The target is fungal sorting nexin-3.

Target sequence: MSGKREFKSFGSTEETMFSQHHKIPSTSEMYAEPENFLEIEVRNPKTHVPNGVDQRGMYTDYEIICRTNLPNFHKRASRVRRRYSDFEFFRKCLLKEISMLNNPRVVVPHLPGKIYLSNRFSDEVIEERRQGLNRWMQIVAGHPLLQSGSKTLIRFIEDDKFVG

Starting antibody Fv, numbered sequentially along the heavy (H:) and light (L:) chains, with target residues left unprefixed: VH: EVQLLESGGGLVQPGGSLRLSCAASGFTLSRRTMSWVRQAPGKGLEWVSAINGYTGSTYYADSVKGRFTISRDNSKNTLYLQMNSLRAEDTAVYYCARAHFFGRPAFGLWGRGTLVTVSS VL: QSVLTQPPSVSAAPGQKVTISCSGSSSNIGAGPVSWYQQLPGTAPKLLIYDNDFRPSGIPDRFSGSKSGTSATLGITGLQTGDEADYYCGTLDSSLGAHVFGGGTKLTVL

Co-folded model of the target and the binder:
């Protein structure tokens, strides 16, 4: 029951027990969250060399963090890593899922373009892609119809491995 | 593009009043915590005031309580700081700053600042 | 009269590493996330680090943050002359009900 003690900031019981004193405002109230929100960020790129000695198979993945109080999400906070090909697969799965929706069209933007240059692992190129994926993810995860109706979106944000 | 632009600074005598404005573009004030942060010439940063964009609750540093009032006009997407009973020690560049995330006490977006000089 | 204590200055040569400390208490650094700001001469502050150790978009990985107990540290590696600036730590203080900053550290790159 220790997790329920966060609601003890409702303070009135403790104030009654210990006499009311002048109180300093809680700093958590200064940054109190909206009733319904989703925040998401694509950050912290990391380049991997899976075989340890060979540049073949090198890839960059990105951390996706999400905080939400929306009721159909299973986690209040999530942190997963995704590579560009995961975003491509996710978009494909989303478009398939949307084609089955009974209501107005949802427009899923194109991903930032693939990187074909020999410098694809430079810091500048990786950061440009991260910014593009971040904007893309904020548009997609911010869409009210996807937030309320897309199981694909929830799995992409929450699951350790995205399998569709 | 997301931007903040402060205005309303200037020279004022002790005991006087000024109102600072901070025009926001590219986002709405109604959801994010916004702050005023000041910097006296040659000194460090000092937090002055905040308003929670969702709840509307306001917060003040002890040095300004009772003299300064933070407010907003959502129809103009503009944050204000009404400064009354100004003192020489209020002389500073005043920055408008936005919280980086909901629930997180970090200022991810800053304006250019506006200078307030309180002098006889 | 800073609630958070930083050294007033640090210096190092180009290419070297420097750390900047920020000492607080259980009511501030010990209780919540720390942010770091860079202020280049004549400009507004810029967020370098949030949530103790994360970089926002556009901040190179030469900048890093950490927190232990009631102290926080900003690390800068591969120093460049363009890193010469004032650096501030910041967090909430629950006993004051306020956001607080360190007094600032002037970094000189020699």
């Amino acid at each position: 029951m220790s997790g329920k003690r966060e609601f003890k900031s409702f303070g009135s019981t403790e104030e009654t027990m210990f006499s009311q004193h002048h109180k300093i405002p809680s700093t958590s109230e200064m940054y109190a969250e909206p009733e319904n929100f989703l925040e998401i960020e694509v950050r912290n790129p990391k380049t991997h060399v899976p075989n340890g000695v060979d540049q073949r198979g090198m890839y960059t993945d990105y951390e996706i963090i999400c905080r939400t109080n929306l009721p159909n999400f299973h986690k209040r906070a999530s942190r997963v890593r995704r590579r560009y090909s995961d975003f491509e697969f996710f978009r494909k799965c989303l478009l398939k899922e949307i084609s089955m929706l009974n209501n107005p069209r949802v427009v899923v933007p194109h991903l930032p373009g693939k990187i074909y240059l020999s410098n694809r692992f430079s810091d500048e190129v990786i950061e440009e892609r991260r910014q593009g994926l971040n904007r893309w993810m904020q548009i997609v995860a911010g869409h009210p119809l996807l937030q309320s109706g897309s199981k694909t979106l929830i799995r992409f944000i929450e699951d350790d491995k995205f399998v569709g | 593009e997301v931007q903040l632009l402060e205005s309303g600074g200037g020279l004022v005598q002790p005991g006087g009043s000024l109102r600072l404005s901070c025009a926001a573009s590219g986002f709405t004030l109604s959801r994010r915590t916004m702050s005023w942060v000041r910097q006296a010439p040659g000194k460090g940063l000092e937090w002055v005031s905040a308003i929670n964009g969702y709840t509307g609750s306001t917060y003040y540093a002890d040095s300004v309580k009772g003299r300064f009032t933070i407010s907003r006009d959502n129809s103009k997407n503009t944050l204000y700081l009404q400064m009354n009973s100004l003192r020489a020690e209020d002389t500073a560049v005043y920055y408008c700053a936005r919280a980086h995330f909901f629930g997180r006490p970090a200022f991810g977006l800053w304006g250019r600042g506006t200078l307030v000089t309180v002098s006889s | 009269q800073s609630v958070l204590t930083q050294p007033p200055s640090v210096s190092a040569a180009p290419g070297q590493k420097v750390t900047i400390s920020c000492s607080g208490s259980s009511s501030n650094i010990g209780a919540g996330p720390v942010s770091w700001y860079q202020q280049l001469p004549g400009t507004a502050p810029k967020l370098l680090i949030y949530d103790n150790d994360f970089r926002p978009s556009g901040i190179p990985d030469r900048f890093s943050g950490s927190k232990s107990g009631t102290s926080a540290t900003l690390g800068i590696t591969g120093l460049q002359t363009g890193d010469e600036a004032d650096y501030y730590c910041g967090t909430l203080d629950s006993s004051l009900g306020a956001h607080v900053f360190g007094g600032g550290t002037k970094l000189t790159v020699l």

Nothing here was measured: all structures and effects on binding come from computational prediction.

H:F101R/L:L92V/L:L96S/L:G97S ranks worse than the starting antibody. These mutations make CDR-H3 more charged and CDR-L3 less hydrophobic, but neither antibody is placed reliably on the target, so no contact can explain the difference.

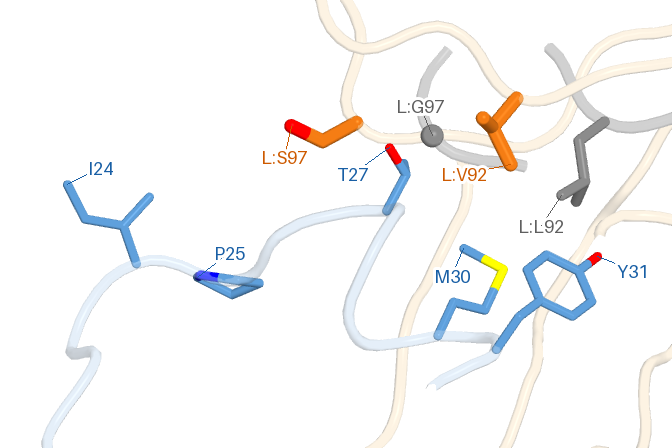
L:L92V and L:G97S near T27, M30 and Y31, with old side chains gray, new ones orange and target residues blue. Dashes in these pictures mark polar contacts in a single prediction; some don't hold up in repeat predictions, and the text doesn't count them.

H:F101I/L:L92P also ranks below the start. It puts a branched aliphatic residue in CDR-H3 and a rigid proline in CDR-L3, and the binding geometry stays unresolved.

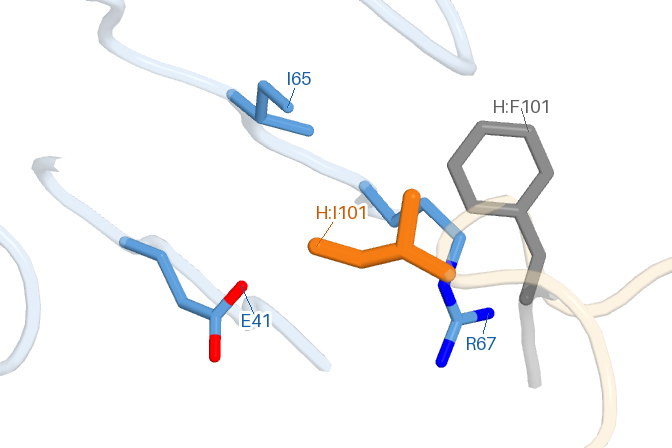
H:F101I near E41, I65 and R67, with the old binder laid onto the new pose.

With H:Y59I/H:F102R, the ranking is again worse. CDR-H2 and CDR-H3 each lose an aromatic ring, but there is still no dependable pose to interpret.

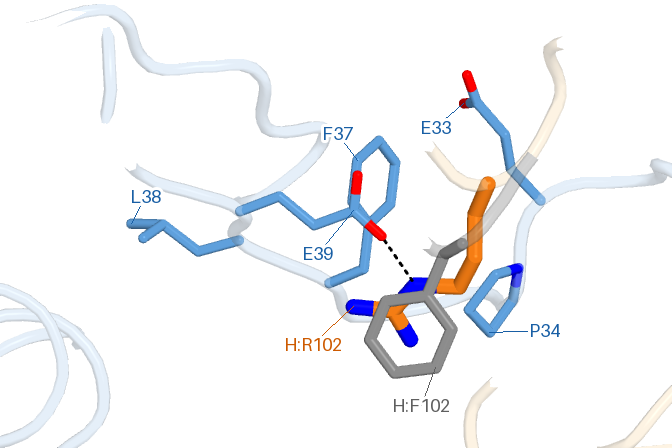
H:F102R near E33, P34, F37 and E39.

H:Y54S is predicted to stabilize the complex and becomes the working design. The antibody now settles into a defined position, with this CDR-H2 serine against P34 in a target loop. The tyrosine may have been too bulky for that approach.

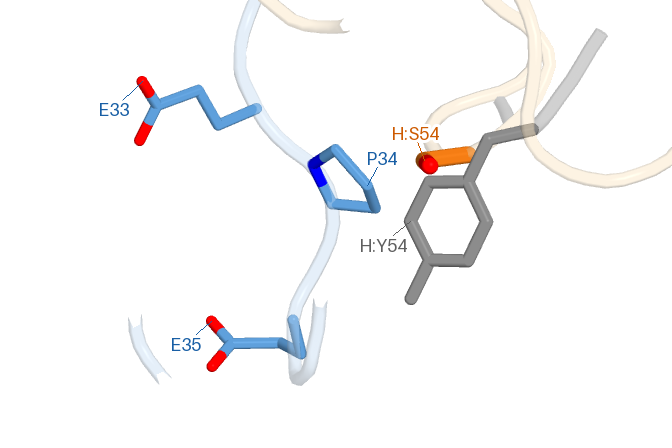
H:Y54S beside E33, P34 and E35.

H:F102I/L:F54W ranks better still and is carried forward. In CDR-H3, isoleucine keeps the phenylalanine's contacts with P34, F37 and E39 and its backbone hydrogen bonds to E39 and R67. In CDR-L2, a ring that only grazed R43 gives way to a larger one resting against R5, F7 and R79. That added surface may help, but the pose also shifts, bringing H:N52 onto M30 and H:F101 onto R67 while breaking heavy-chain contacts with Y31 and E35.

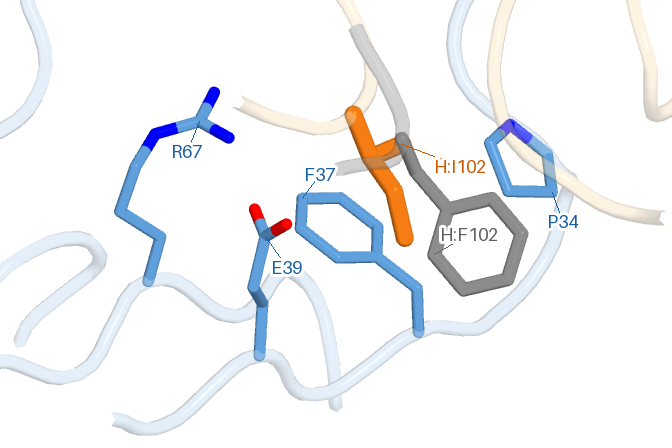
H:F102I among P34, F37, E39 and R67.

H:R31E/H:P105T is predicted to destabilize the complex greatly. H:R31 in CDR-H1 lay against P34 and hydrogen-bonded to the N36 backbone, while H:P105 in CDR-H3 touched Y31. Now the antibody cannot be placed reliably at all. Reversing a charge beside an acidic loop or loosening CDR-H3 could each be responsible.

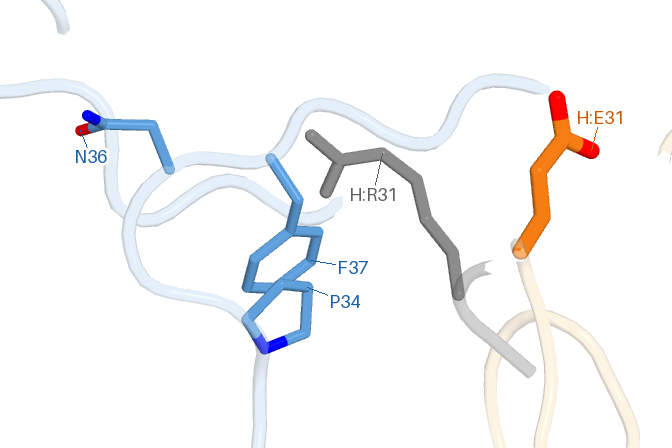
H:R31E near P34, N36 and F37, with the variant laid onto the earlier design's pose.

L:P56A/L:S94D improves the ranking and joins the working design. The CDR-L3 aspartate turns a glancing contact with T27, in the target's helix, into a hydrogen bond, as suits a carboxylate near a hydroxyl. The CDR-L2 alanine gives up only a faint touch on R43, while nearby L:G58 gains a backbone hydrogen bond to N44 and H:F101 reaches I65. Either mutation could be contributing.

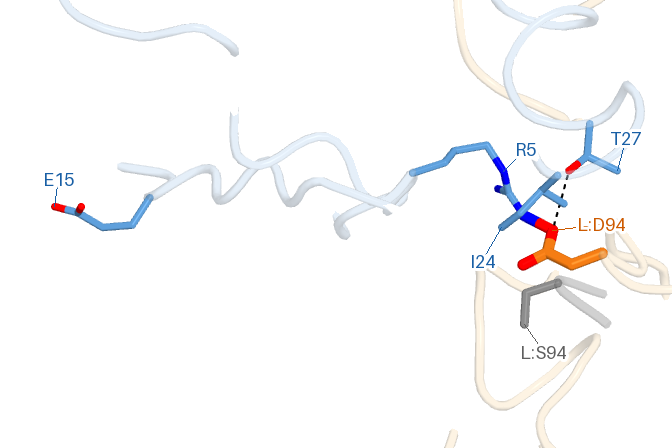
L:S94D with R5, E15, I24 and T27.

H:R31T/H:S54R/H:I102L/L:R55G ranks worse. Threonine loses the bond to N36, arginine keeps the contact with P34, and leucine lets go of F37 and E39. As the pose shifts, H:N52 loses its hold on M30 and A32. The light chain gains a backbone bond from L:G55 to R43 and contacts with M30, I65 and A77, apparently too little to offset the heavy chain's losses.

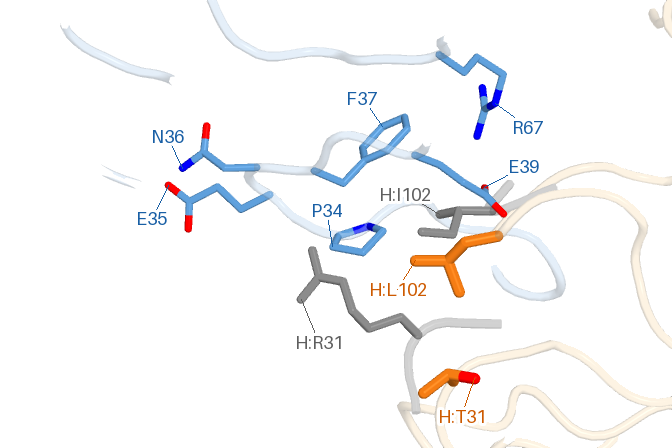
H:I102L and H:R31T near P34, N36, F37, E39 and R67.

A better ranking follows H:S54H/H:F101S, and both mutations are kept. Histidine lies against P34 as serine did, so this position can take a modest ring. H:F101 covered E39, I65 and R67 on the target's strands, whereas serine only brushes the two charged residues. Removing a hydrophobic ring from between charges may help, though the contacts alone do not explain the gain.

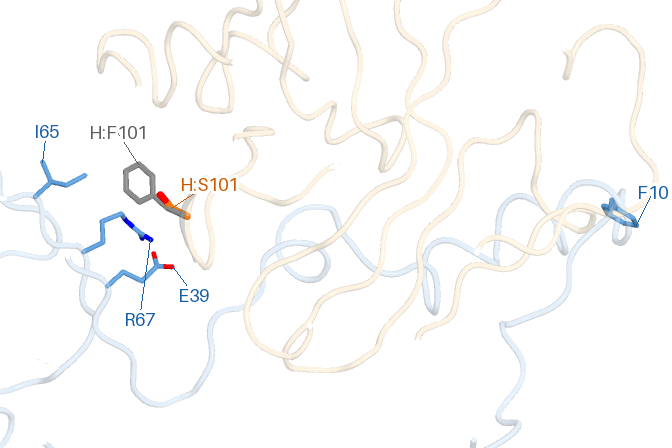
H:F101S near F10, E39, I65 and R67.

H:I102V/L:Y50F is predicted to destabilize the complex. Valine preserves isoleucine's contacts with E33, P34, F37 and E39 and both backbone bonds. The visible loss is in the light-chain framework, where phenylalanine lacks the hydroxyl that hydrogen-bonded to R43. That is the likelier cause, although the smaller valine may also fit less snugly.

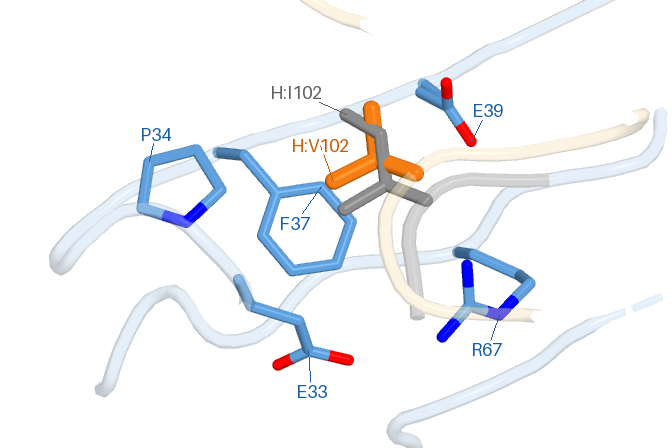
H:I102V among E33, P34, F37, E39 and R67.

H:I102L/L:D93T likewise ranks below the working design. Leucine keeps the backbone bonds and most of the packing but misses E33, and the CDR-L3 threonine loses the aspartate's marginal contact with T27. H:A99 gains a contact with Y31. These small differences do not identify a cause.

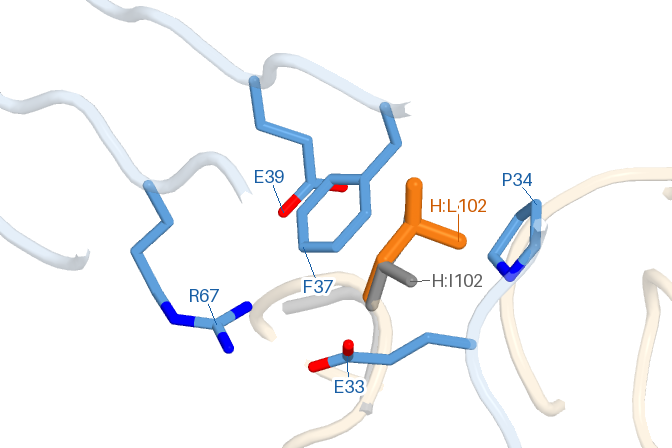
H:I102L among E33, P34, F37, E39 and R67.

For H:S35P/L:Y50F, the ranking is worse too. Proline in CDR-H1 drops a light touch on Y31, and L:H99 loses its hydrogen bond to that tyrosine. The bond to R43 disappears again. Two setbacks sharing L:Y50F suggest that its hydroxyl matters, but the mutation is never tested alone.

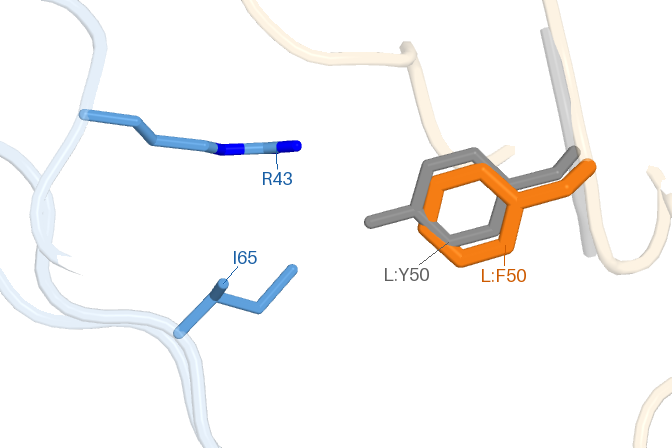
L:Y50F beside R43 and I65.

H:P105H/H:A106G/L:G32H/L:H99N is predicted to stabilize the complex and becomes the working design. H:H105 takes over the proline's contact with Y31, and L:N99 in CDR-L3 both touches and hydrogen-bonds to Y31, as histidine did. L:H32 in CDR-L1 just reaches T27, while position H:106 stays out of contact. Elsewhere, H:Y59 meets S26 and H:S101 hydrogen-bonds to R67. This suggests a subtle reseating of the loops, which cannot be credited to one mutation.

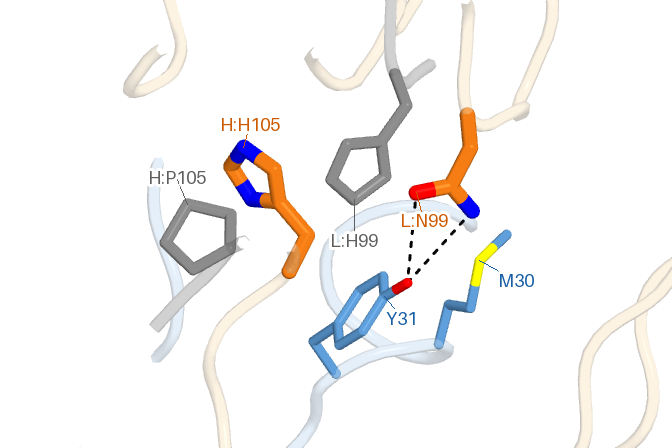
L:H99N and H:P105H around M30 and Y31.

H:N52R/H:I102F ranks far worse. The CDR-H2 asparagine touched M30 and hydrogen-bonded to the backbone of E29, M30 and A32, but the longer arginine keeps only the E29 bond. Phenylalanine leaves P34 and F37 for I40, E41, I65 and R67, losing its backbone bond to E39. The H:R32 salt bridge to E39 also goes, as do the contacts of H:H54 with P34 and H:Y59 with E29. Phenylalanine sat against P34 and F37 in an earlier design, so its size alone is unlikely to explain this.

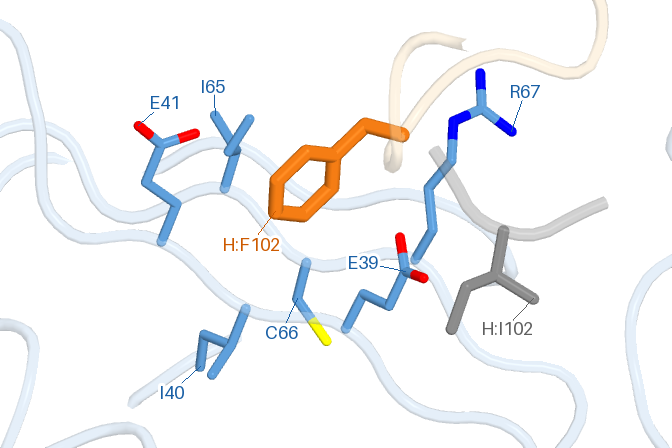
H:I102F near E39, I40, E41, I65 and R67, with the old binder laid onto the new pose.

A large predicted destabilization comes with L:D93R/L:D94G. Both CDR-L3 aspartates lose contact with T27, including the hydrogen bond from L:D94, and H:Y59 leaves S26. Making this acidic loop positive may add to the cost, since the target's K4 is nearby.

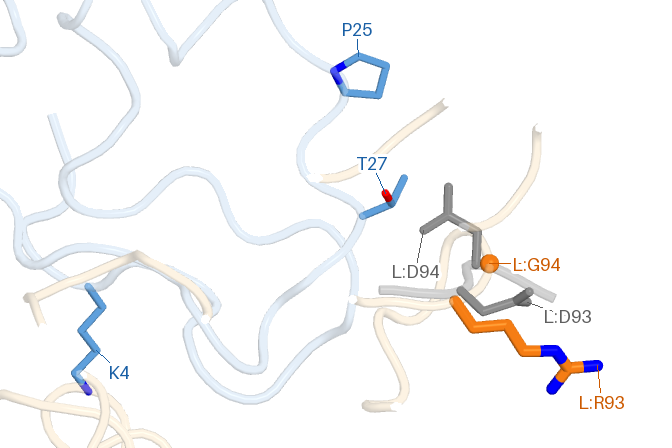
L:D94G and L:D93R near K4, P25 and T27.

H:T33I/H:R104K ranks worse. In CDR-H3, lysine sits against R67 as arginine did, leaving two like charges close together. In CDR-H1, isoleucine still touches Y31 but has no hydroxyl to bond to the M30 backbone. H:N52 also loses its E29 bond and its packing against M30, and L:S57 its bond to N44. The weakened polar network along the helix is a plausible cause.

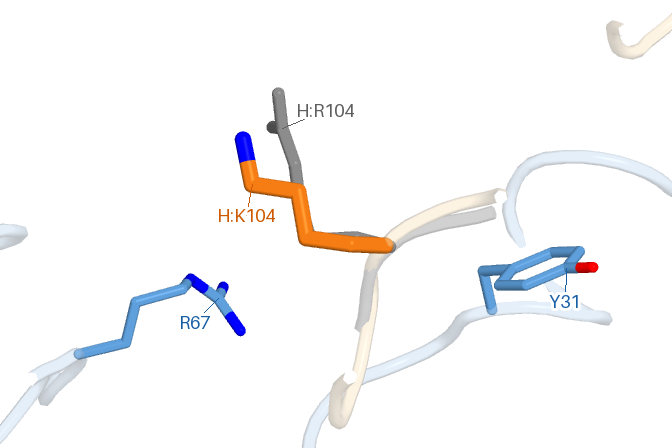
H:R104K beside Y31 and R67.

L:A31R leaves the ranking essentially unchanged and is not adopted. Neither side chain at this CDR-L1 position makes lasting contact with the target, which fits the neutral result.

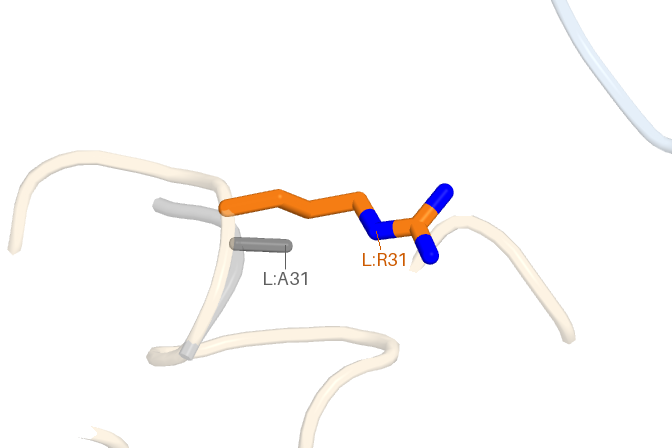
L:A31R, with no target residue close enough to be drawn.

The best design overall carries H:Y54H/H:F101S/H:F102I/H:P105H/H:A106G and L:G32H/L:F54W/L:P56A/L:S94D/L:H99N. It ranks far better than the start, and its interface is predicted with confidence.

Final sequence: VH: EVQLLESGGGLVQPGGSLRLSCAASGFTLSRRTMSWVRQAPGKGLEWVSAINGHTGSTYYADSVKGRFTISRDNSKNTLYLQMNSLRAEDTAVYYCARAHSIGRHGFGLWGRGTLVTVSS VL: QSVLTQPPSVSAAPGQKVTISCSGSSSNIGAHPVSWYQQLPGTAPKLLIYDNDWRASGIPDRFSGSKSGTSATLGITGLQTGDEADYYCGTLDDSLGANVFGGGTKLTVL

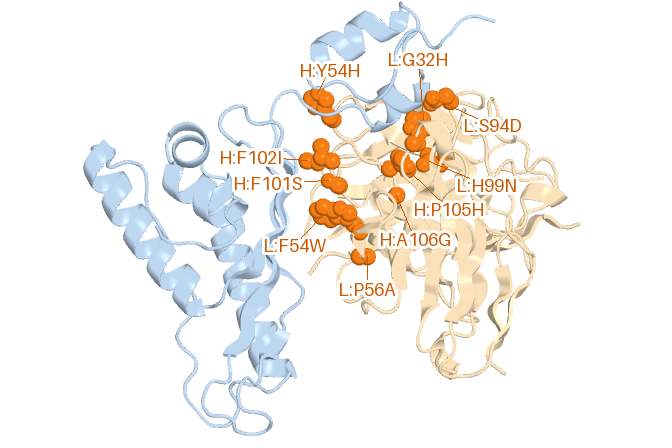
The whole final complex, with the target pale blue, the binder pale orange and side chains that differ from the start as orange spheres.

The predictions favor a binder that grips the helix from S26 to Y31 with both packing and hydrogen bonds. M30 rests against H:W47, H:A50 and H:Y59, and Y31 against H:H105, L:L92 and L:N99. Short polar side chains appear best for the hydrogen bonds: H:T33 and H:N52 to the target's backbone, L:D94 to T27 and L:N99 to Y31.

Along the following loop and the strands, the favored residues are serine or histidine at H:54 against P34, isoleucine at H:102 against P34 and F37, a small polar residue at H:101 between E39 and R67, and H:R32 to pair with E39. At the edge, L:W54 covers R79, and L:S57 and L:G58 bond to N44.

The predictions argue against a long side chain at H:52, removing the hydroxyls of H:T33 or L:Y50, replacing H:R31, or stripping the aspartates from CDR-L3. Each of those mutations came with others, so the warnings are firmer for the combinations than for any single residue.